Nanobody substitutions against an Immunity protein 35 domain

The surface covered by this nanobody is a helix bearing small, nonpolar and acidic side chains, together with neighboring loops and a stretch of strand. It belongs to an Immunity protein 35 domain-containing protein from Hyphomicrobiales.

Target sequence: MDVHNAAEAETIFRTKFLSTLKHDFVVLETQEHDFGWVFLYTTRRYVETKDPSTLVPGSGPVVVLRNGDVVPLTTSAPPDMAIAAFEADWRKAQGR

Starting nanobody: QVQLQESGGGLVQAGGSLRLSCAASGRTSEDRSEGWFRKAPGKEREFVAAINRIFLTVYYADSVKGRFAFSRDNAKNTVYLQMNSLKPEDTAVYYCVALRMDISRNGSKKKKPYWGQGTQVTVSS

Predicted complex (target, then binder):
Amino acid sequence: MDVHNAAEAETIFRTKFLSTLKHDFVVLETQEHDFGWVFLYTTRRYVETKDPSTLVPGSGPVVVLRNGDVVPLTTSAPPDMAIAAFEADWRKAQGR
Amino acid sequence: QVQLQESGGGLVQAGGSLRLSCAASGRTSEDRSEGWFRKAPGKEREFVAAINRIFLTVYYADSVKGRFAFSRDNAKNTVYLQMNSLKPEDTAVYYCVALRMDISRNGSKKKKPYWGQGTQVTVSS
Repeated sequence: MDVHNAAEAETIFRTKFLSTLKHDFVVLETQEHDFGWVFLYTTRRYVETKDPSTLVPGSGPVVVLRNGDVVPLTTSAPPDMAIAAFEADWRKAQGR
Repeated sequence: QVQLQESGGGLVQAGGSLRLSCAASGRTSEDRSEGWFRKAPGKEREFVAAINRIFLTVYYADSVKGRFAFSRDNAKNTVYLQMNSLKPEDTAVYYCVALRMDISRNGSKKKKPYWGQGTQVTVSS
């Protein structure tokens, strides 16, 4: 499946990833990269209340690749570092 | 362009210490993040430590917290990773990374990563 833009990527993110989770999540940020799109997300409740108790642990960045694959990134690193590490691994796999 | 050079790796007995260095060339901006990752055979790349240079916040992976200390020498454009109480499971190639914010009037928001070549750390039991 070829993904051509952010709107298609978000549909895949919602149907393949968010749909498997219990909470009501909203997208905070979408980033386009050479490999695809990165989604940052949190609970609707947190956006409305700013109450830290409404955050869901383990809500790390999620990649939708241009082929439609969905890859949740590590939560053991700050988001910008997790994205950088993923890109490095992705570029290495492309150049083999 | 930023180039990164790691040094300070080597062989050390368990319980020992090493200090890794990462020297950056061509740096003129103070608005980037810097960090360390490591890769051991048969394992995926693992986050070790990072600093956000704007907020001066230092983050550590749980596995190294209290044993490793991140520091920076601004005059030399060099970051360090002091590794104490080393364990065999710390054995890996250690990579430094720098994220440079490209700030333009067109609103570019991407942090561009620059990676070093890696330095081997081997901890014998």

Nothing here is measured: the structures are computed, and each effect on binding is a model's judgment of the interface. Numbering is sequential along each chain. Substitutions are always in the nanobody, and each mutant is built on and compared with the incumbent, the best design so far.

What does Ala50Ser do in CDR2, where alanine rests against the target's Met81? The mutant is predicted to bind more tightly and becomes the incumbent. Serine keeps the same contact, so the contacts alone do not explain the gain.

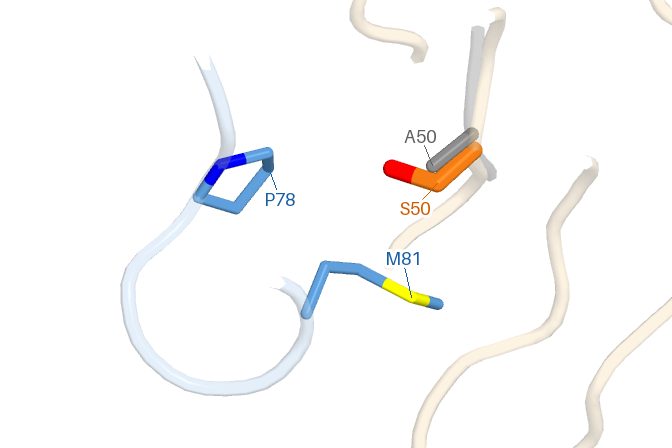
Ala50Ser is shown with the old side chain gray, the new one orange, and target residues Pro78 and Met81 blue. The close-ups each come from a single predicted structure, whose polar contacts are dashed; the text follows the consensus of the predictions, so the two can differ.

In CDR3, Leu99 lies against target Asp80 and Met81, while Asn106 grazes Glu32, so how does Leu99Glu/Asn106Asp fare? It comes out far behind in the prediction. No reliable pose emerges, perhaps because an already acidic surface repels the added negative charges.

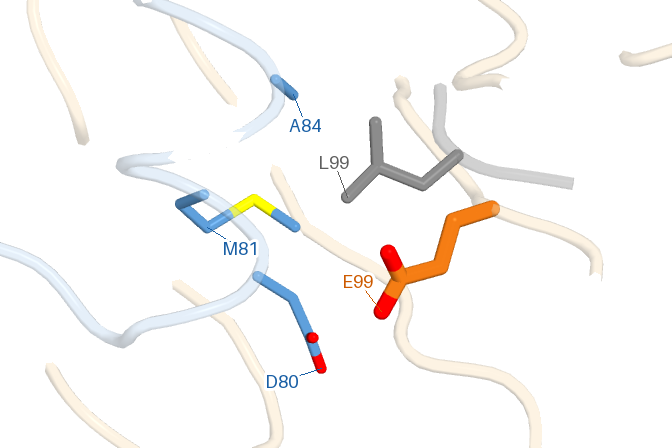
Leu99Glu is shown with target Asp80, Met81 and Ala84.

What about Leu99Arg/Lys111His, which replaces that leucine and a lysine salt-bridged to target Asp80? Predicted binding is much weaker, and the nanobody cannot be confidently placed. Burying a charge at position 99 or giving up the lysine's ion pair could each be responsible.

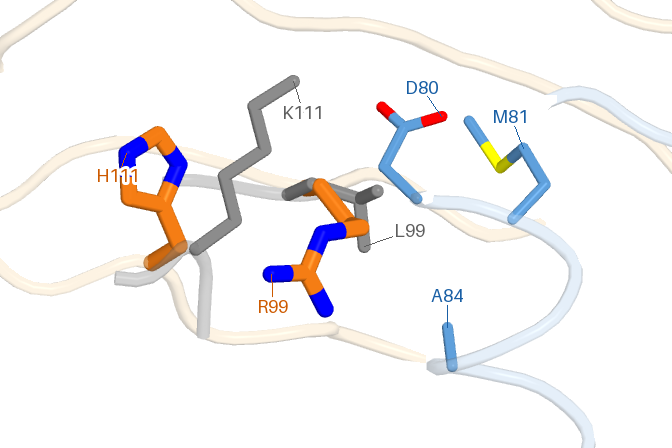
Leu99Arg/Lys111His appears beside target Asp80, Met81 and Ala84.

How does Ser33Gly/Ser50Gly compare, given that CDR1's Ser33 hydrogen-bonds to target Asp80 and Ser50 touches target Met81? The prediction puts it far behind. Gly33 only brushes Met81, Gly50 has no lasting contact, and the nanobody's Phe47 and Val97 lose Met81 too. Removing both side chains probably loosens the pocket around the methionine.

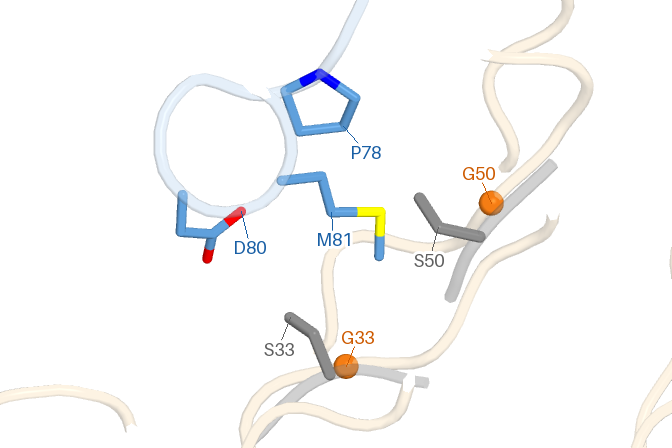
Ser33Gly/Ser50Gly is drawn with target Pro78, Asp80 and Met81.

What follows from Ser33Thr/Gly35Ser, which alters the same Asp80 partner and a glycine just within reach of target Met81? This mutant is predicted to bind far more weakly and has no dependable pose. Both substitutions add bulk, suggesting that space here is tight.

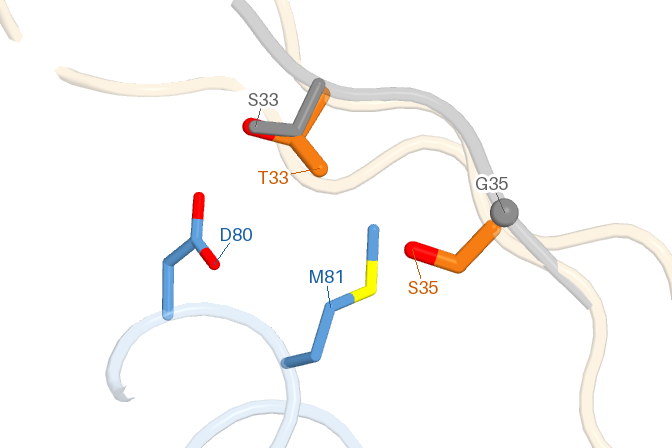
Ser33Thr/Gly35Ser is laid onto the earlier design's pose, with target Asp80 and Met81.

Where does Tyr59His/Pro113Leu land, when the tyrosine leans on target Pro78 and the proline on Ala84 and Glu87? It lands far behind in the prediction, without a trustworthy pose. Histidine offers less nonpolar surface and leucine frees a backbone that proline restrains, so either could contribute.

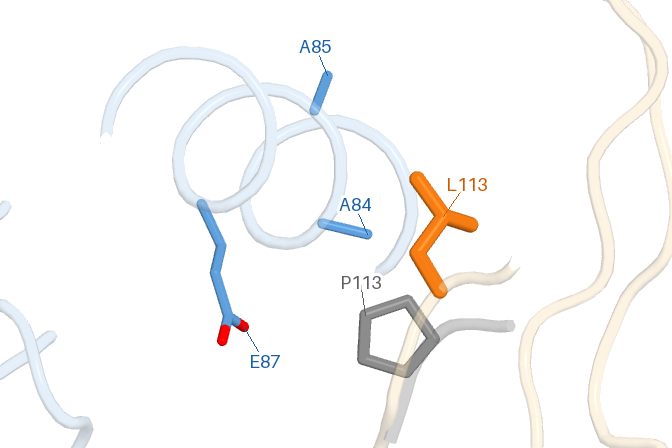
Pro113Leu is shown with target Ala84, Ala85 and Glu87.

What is the effect of Ser33Met/Lys110Gln, replacing the serine bonded to target Asp80 and a lysine that skims target Glu32 and His33? Binding is predicted to weaken. Met33 meets target Pro78 and Met81, and Gln110 hydrogen-bonds to the Glu32 backbone, but these contacts apparently do not repay the lost bond to Asp80 or the lost positive charge.

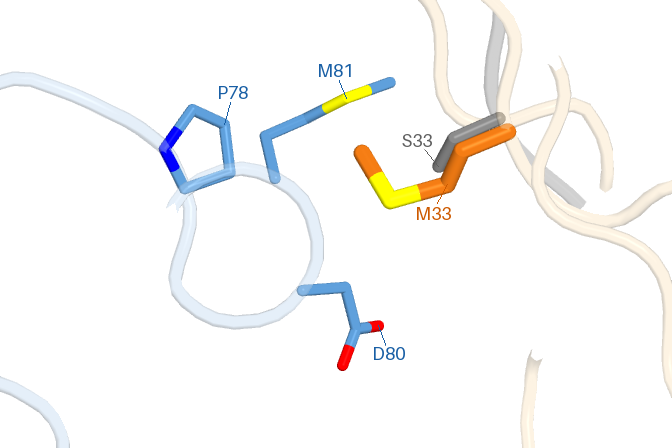
Ser33Met appears with target Pro78, Asp80 and Met81.

How does Leu99Ile do at the site touching target Asp80 and Met81? It comes out about level in the prediction, and the incumbent stays. Isoleucine keeps both contacts, although the nanobody's Lys111 loses its salt bridge to Asp80. The site seems to tolerate another branched hydrocarbon.

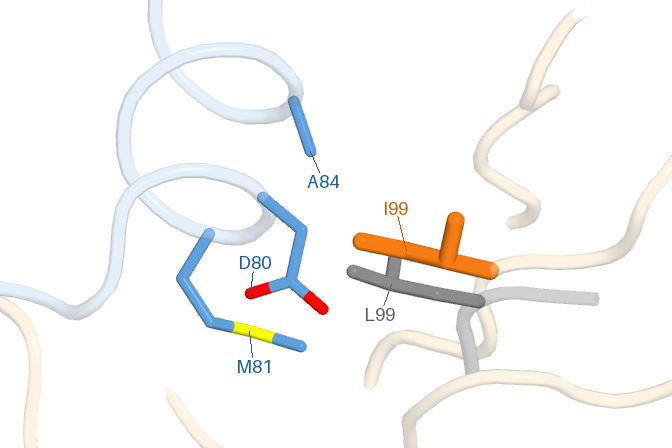
Leu99Ile is drawn beside target Asp80, Met81 and Ala84.

What happens with Ser50Arg/Tyr59Phe, at residues touching target Met81 and Pro78, respectively? The mutant is predicted to bind much more weakly. Phe59 keeps Pro78, while Arg50 touches both residues and forms a salt bridge with target Asp80. However, the pose shifts, breaking the nanobody's Lys111 bridge to Asp80 and its Arg45 contact with target Ala85. Accommodating the long arginine may cost more than its new contacts return.

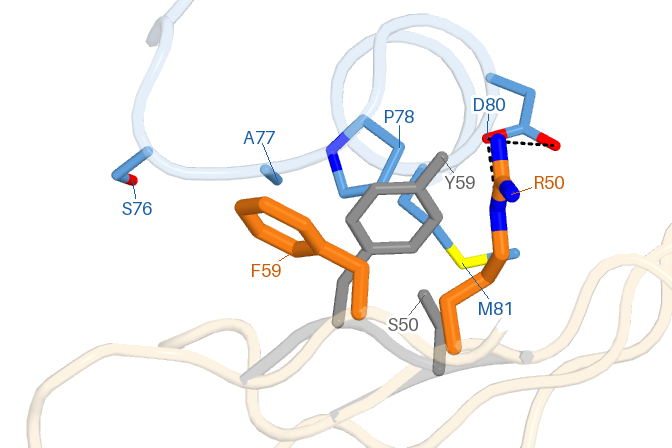
Ser50Arg/Tyr59Phe is shown with target Ser76, Ala77, Pro78, Asp80 and Met81.

How does Leu99Asn/Asn106Tyr fare, changing the leucine on target Asp80 and Met81 and the asparagine at the fringe of Glu32? It falls far behind in the prediction, with no convincing pose. Neither substitution adds charge, so position 99 may dislike polar groups generally, though the bulky tyrosine could also be at fault.

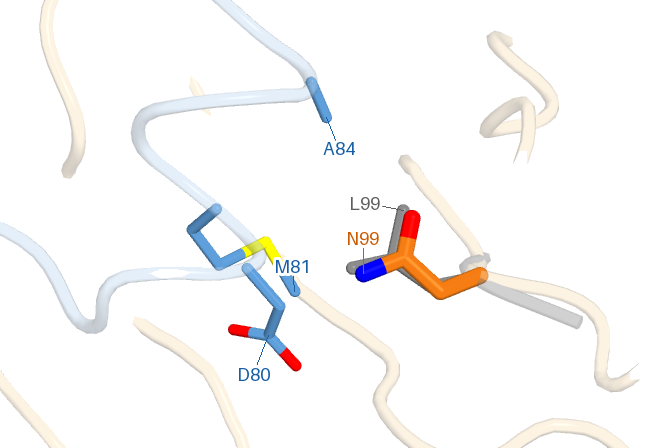
Leu99Asn is overlaid on the earlier design's pose, with target Asp80, Met81 and Ala84.

What does Gly35Leu do where glycine scarcely reaches target Met81? Predicted binding drops sharply, and the placement becomes uncertain. Glycine probably leaves room for the methionine, which also fits the earlier mutant with serine here.

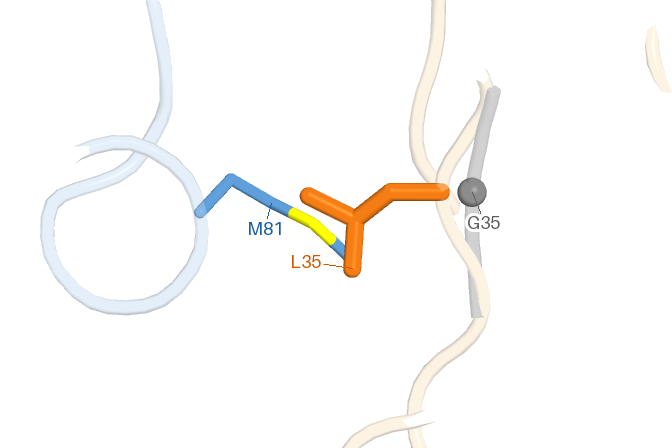
Gly35Leu is laid onto the earlier design's pose beside target Met81.

What comes of Val58Ile/Lys110Arg, when the valine has no stable target contact and the lysine only brushes target Glu32 and His33? It comes out ahead in the prediction, and both substitutions carry forward. Ile58 still lacks a steady partner. Arg110 hydrogen-bonds to target His33 and forms a salt bridge with Glu87, despite lying near the target's like-charged Arg91. Its broad guanidinium group plausibly helps, but neither substitution is tested alone.

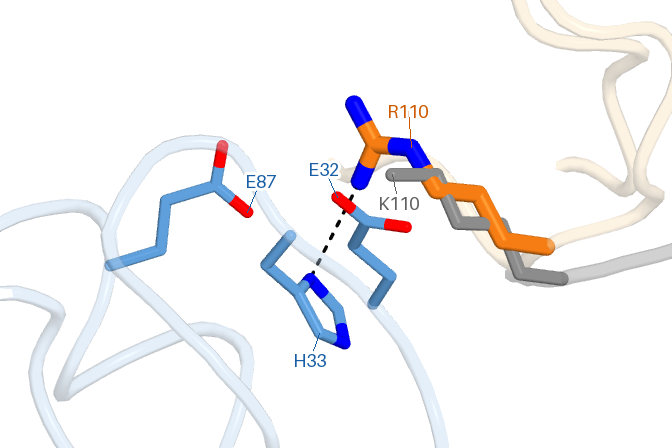
Lys110Arg appears with target Glu32, His33 and Glu87.

How does Ser50Ala/Pro113Leu compare, with the serine on target Met81 and the proline on Ala84? It is predicted to bind far more weakly and finds no reliable pose. Restoring alanine undoes an earlier gain, and a second large loss involving Pro113Leu suggests that the proline matters as well.

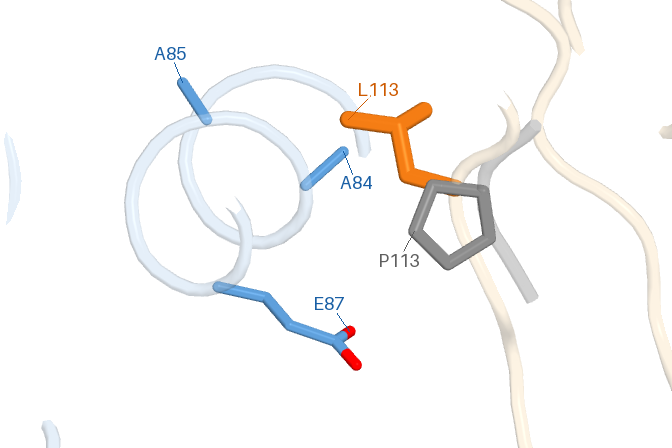
Pro113Leu is overlaid on the earlier design's pose, with target Ala84, Ala85 and Glu87.

What about Arg32Ser/Leu99Val, replacing a CDR1 arginine with no lasting target contact and the leucine against target Asp80 and Met81? This mutant is predicted to bind more tightly and takes over as incumbent. Ser32 hydrogen-bonds to Asp80, Val99 touches Asp80 but not Met81, and the nanobody's Ser33 settles against Asp80 too. Its Arg110 gains a salt bridge to target Asp34, while its Arg45 trades packing against target Ala85 for a hydrogen bond to that residue's backbone. Smaller side chains may let the loops close around Asp80, though the credit cannot be divided.

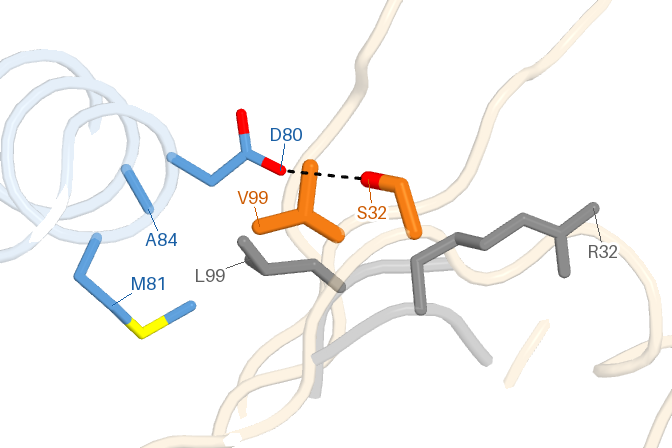
Arg32Ser/Leu99Val is drawn with target Asp80, Met81 and Ala84.

Where does Lys111Leu/Lys112Tyr stand, given that Lys111 lies against target Asp80 and pairs with its charge, while Lys112 has no steady partner? The prediction places it far behind. Leu111 touches target Gln31, Asp80 and Ile83, Tyr112 stays unengaged, and the nanobody's Lys109 gains a salt bridge to target Glu29. Yet Asp80 loses its own salt bridge, its hydrogen bond from Ser32, and its packing with Ser33 and Val99. The lysine probably helps organize this cluster.

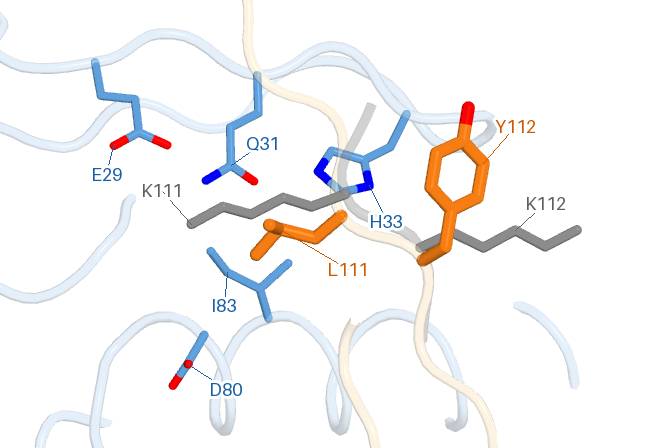
Lys111Leu/Lys112Tyr is shown with target Glu29, Gln31, His33, Asp80 and Ile83.

What does Ser33Asn do where serine both touches and hydrogen-bonds to target Asp80? It comes out behind in the prediction. Asn33 keeps the hydrogen bond but not the packing, and the nanobody's Ser32 and Val99 lose Asp80. Its Arg45 returns from hydrogen bonding to packing against target Ala85. The larger amide likely disturbs its neighbors' fit.

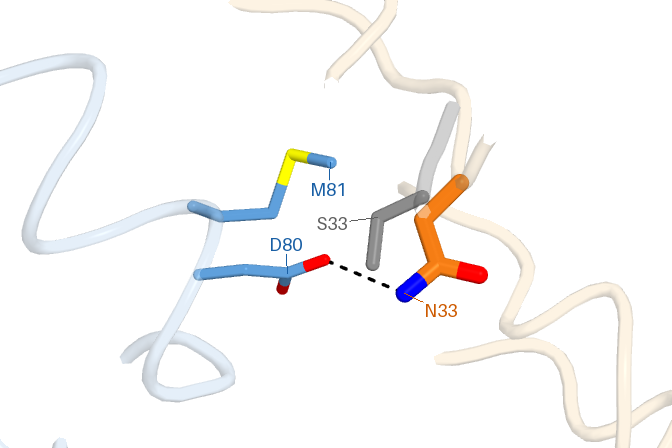
Ser33Asn appears beside target Asp80 and Met81.

The best design overall carries Arg32Ser/Ala50Ser/Val58Ile/Leu99Val/Lys110Arg. It is predicted to bind far more tightly than the starting nanobody, with a confidently modelled interface.

Final nanobody: QVQLQESGGGLVQAGGSLRLSCAASGRTSEDSSEGWFRKAPGKEREFVASINRIFLTIYYADSVKGRFAFSRDNAKNTVYLQMNSLKPEDTAVYYCVAVRMDISRNGSKRKKPYWGQGTQVTVSS

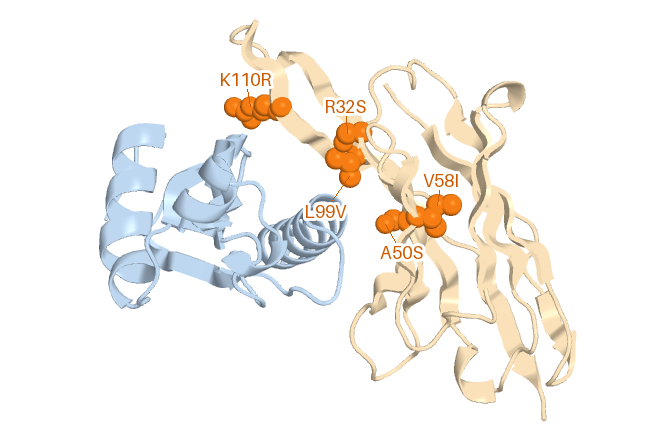
The whole final complex shows the target in pale blue and the nanobody in pale orange, with side chains that differ from the start as orange spheres.

The predictions favor a binder that fits closely around the target's Asp80 and Met81. For Asp80, that means small hydrogen-bond donors at binder positions 32 and 33, lysine at 111 and a branched hydrocarbon at 99. For Met81, it means a pocket of the binder's Phe37, Phe47, Val97 and compact Ser50, with Gly35 apparently leaving room. The binder's Tyr59 covers target Pro78, its Pro113 and Trp115 cover the helix alanines, and its Arg45 and Arg110 meet target Asp89 and Asp34. The predictions disfavor bulk at 33, 35 or 50, glycine at both 33 and 50, polar or charged groups at 99, and loss of Lys111 or Pro113, although most of these warnings come from paired substitutions. New contacts do not appear to pay when they disrupt the network around Asp80.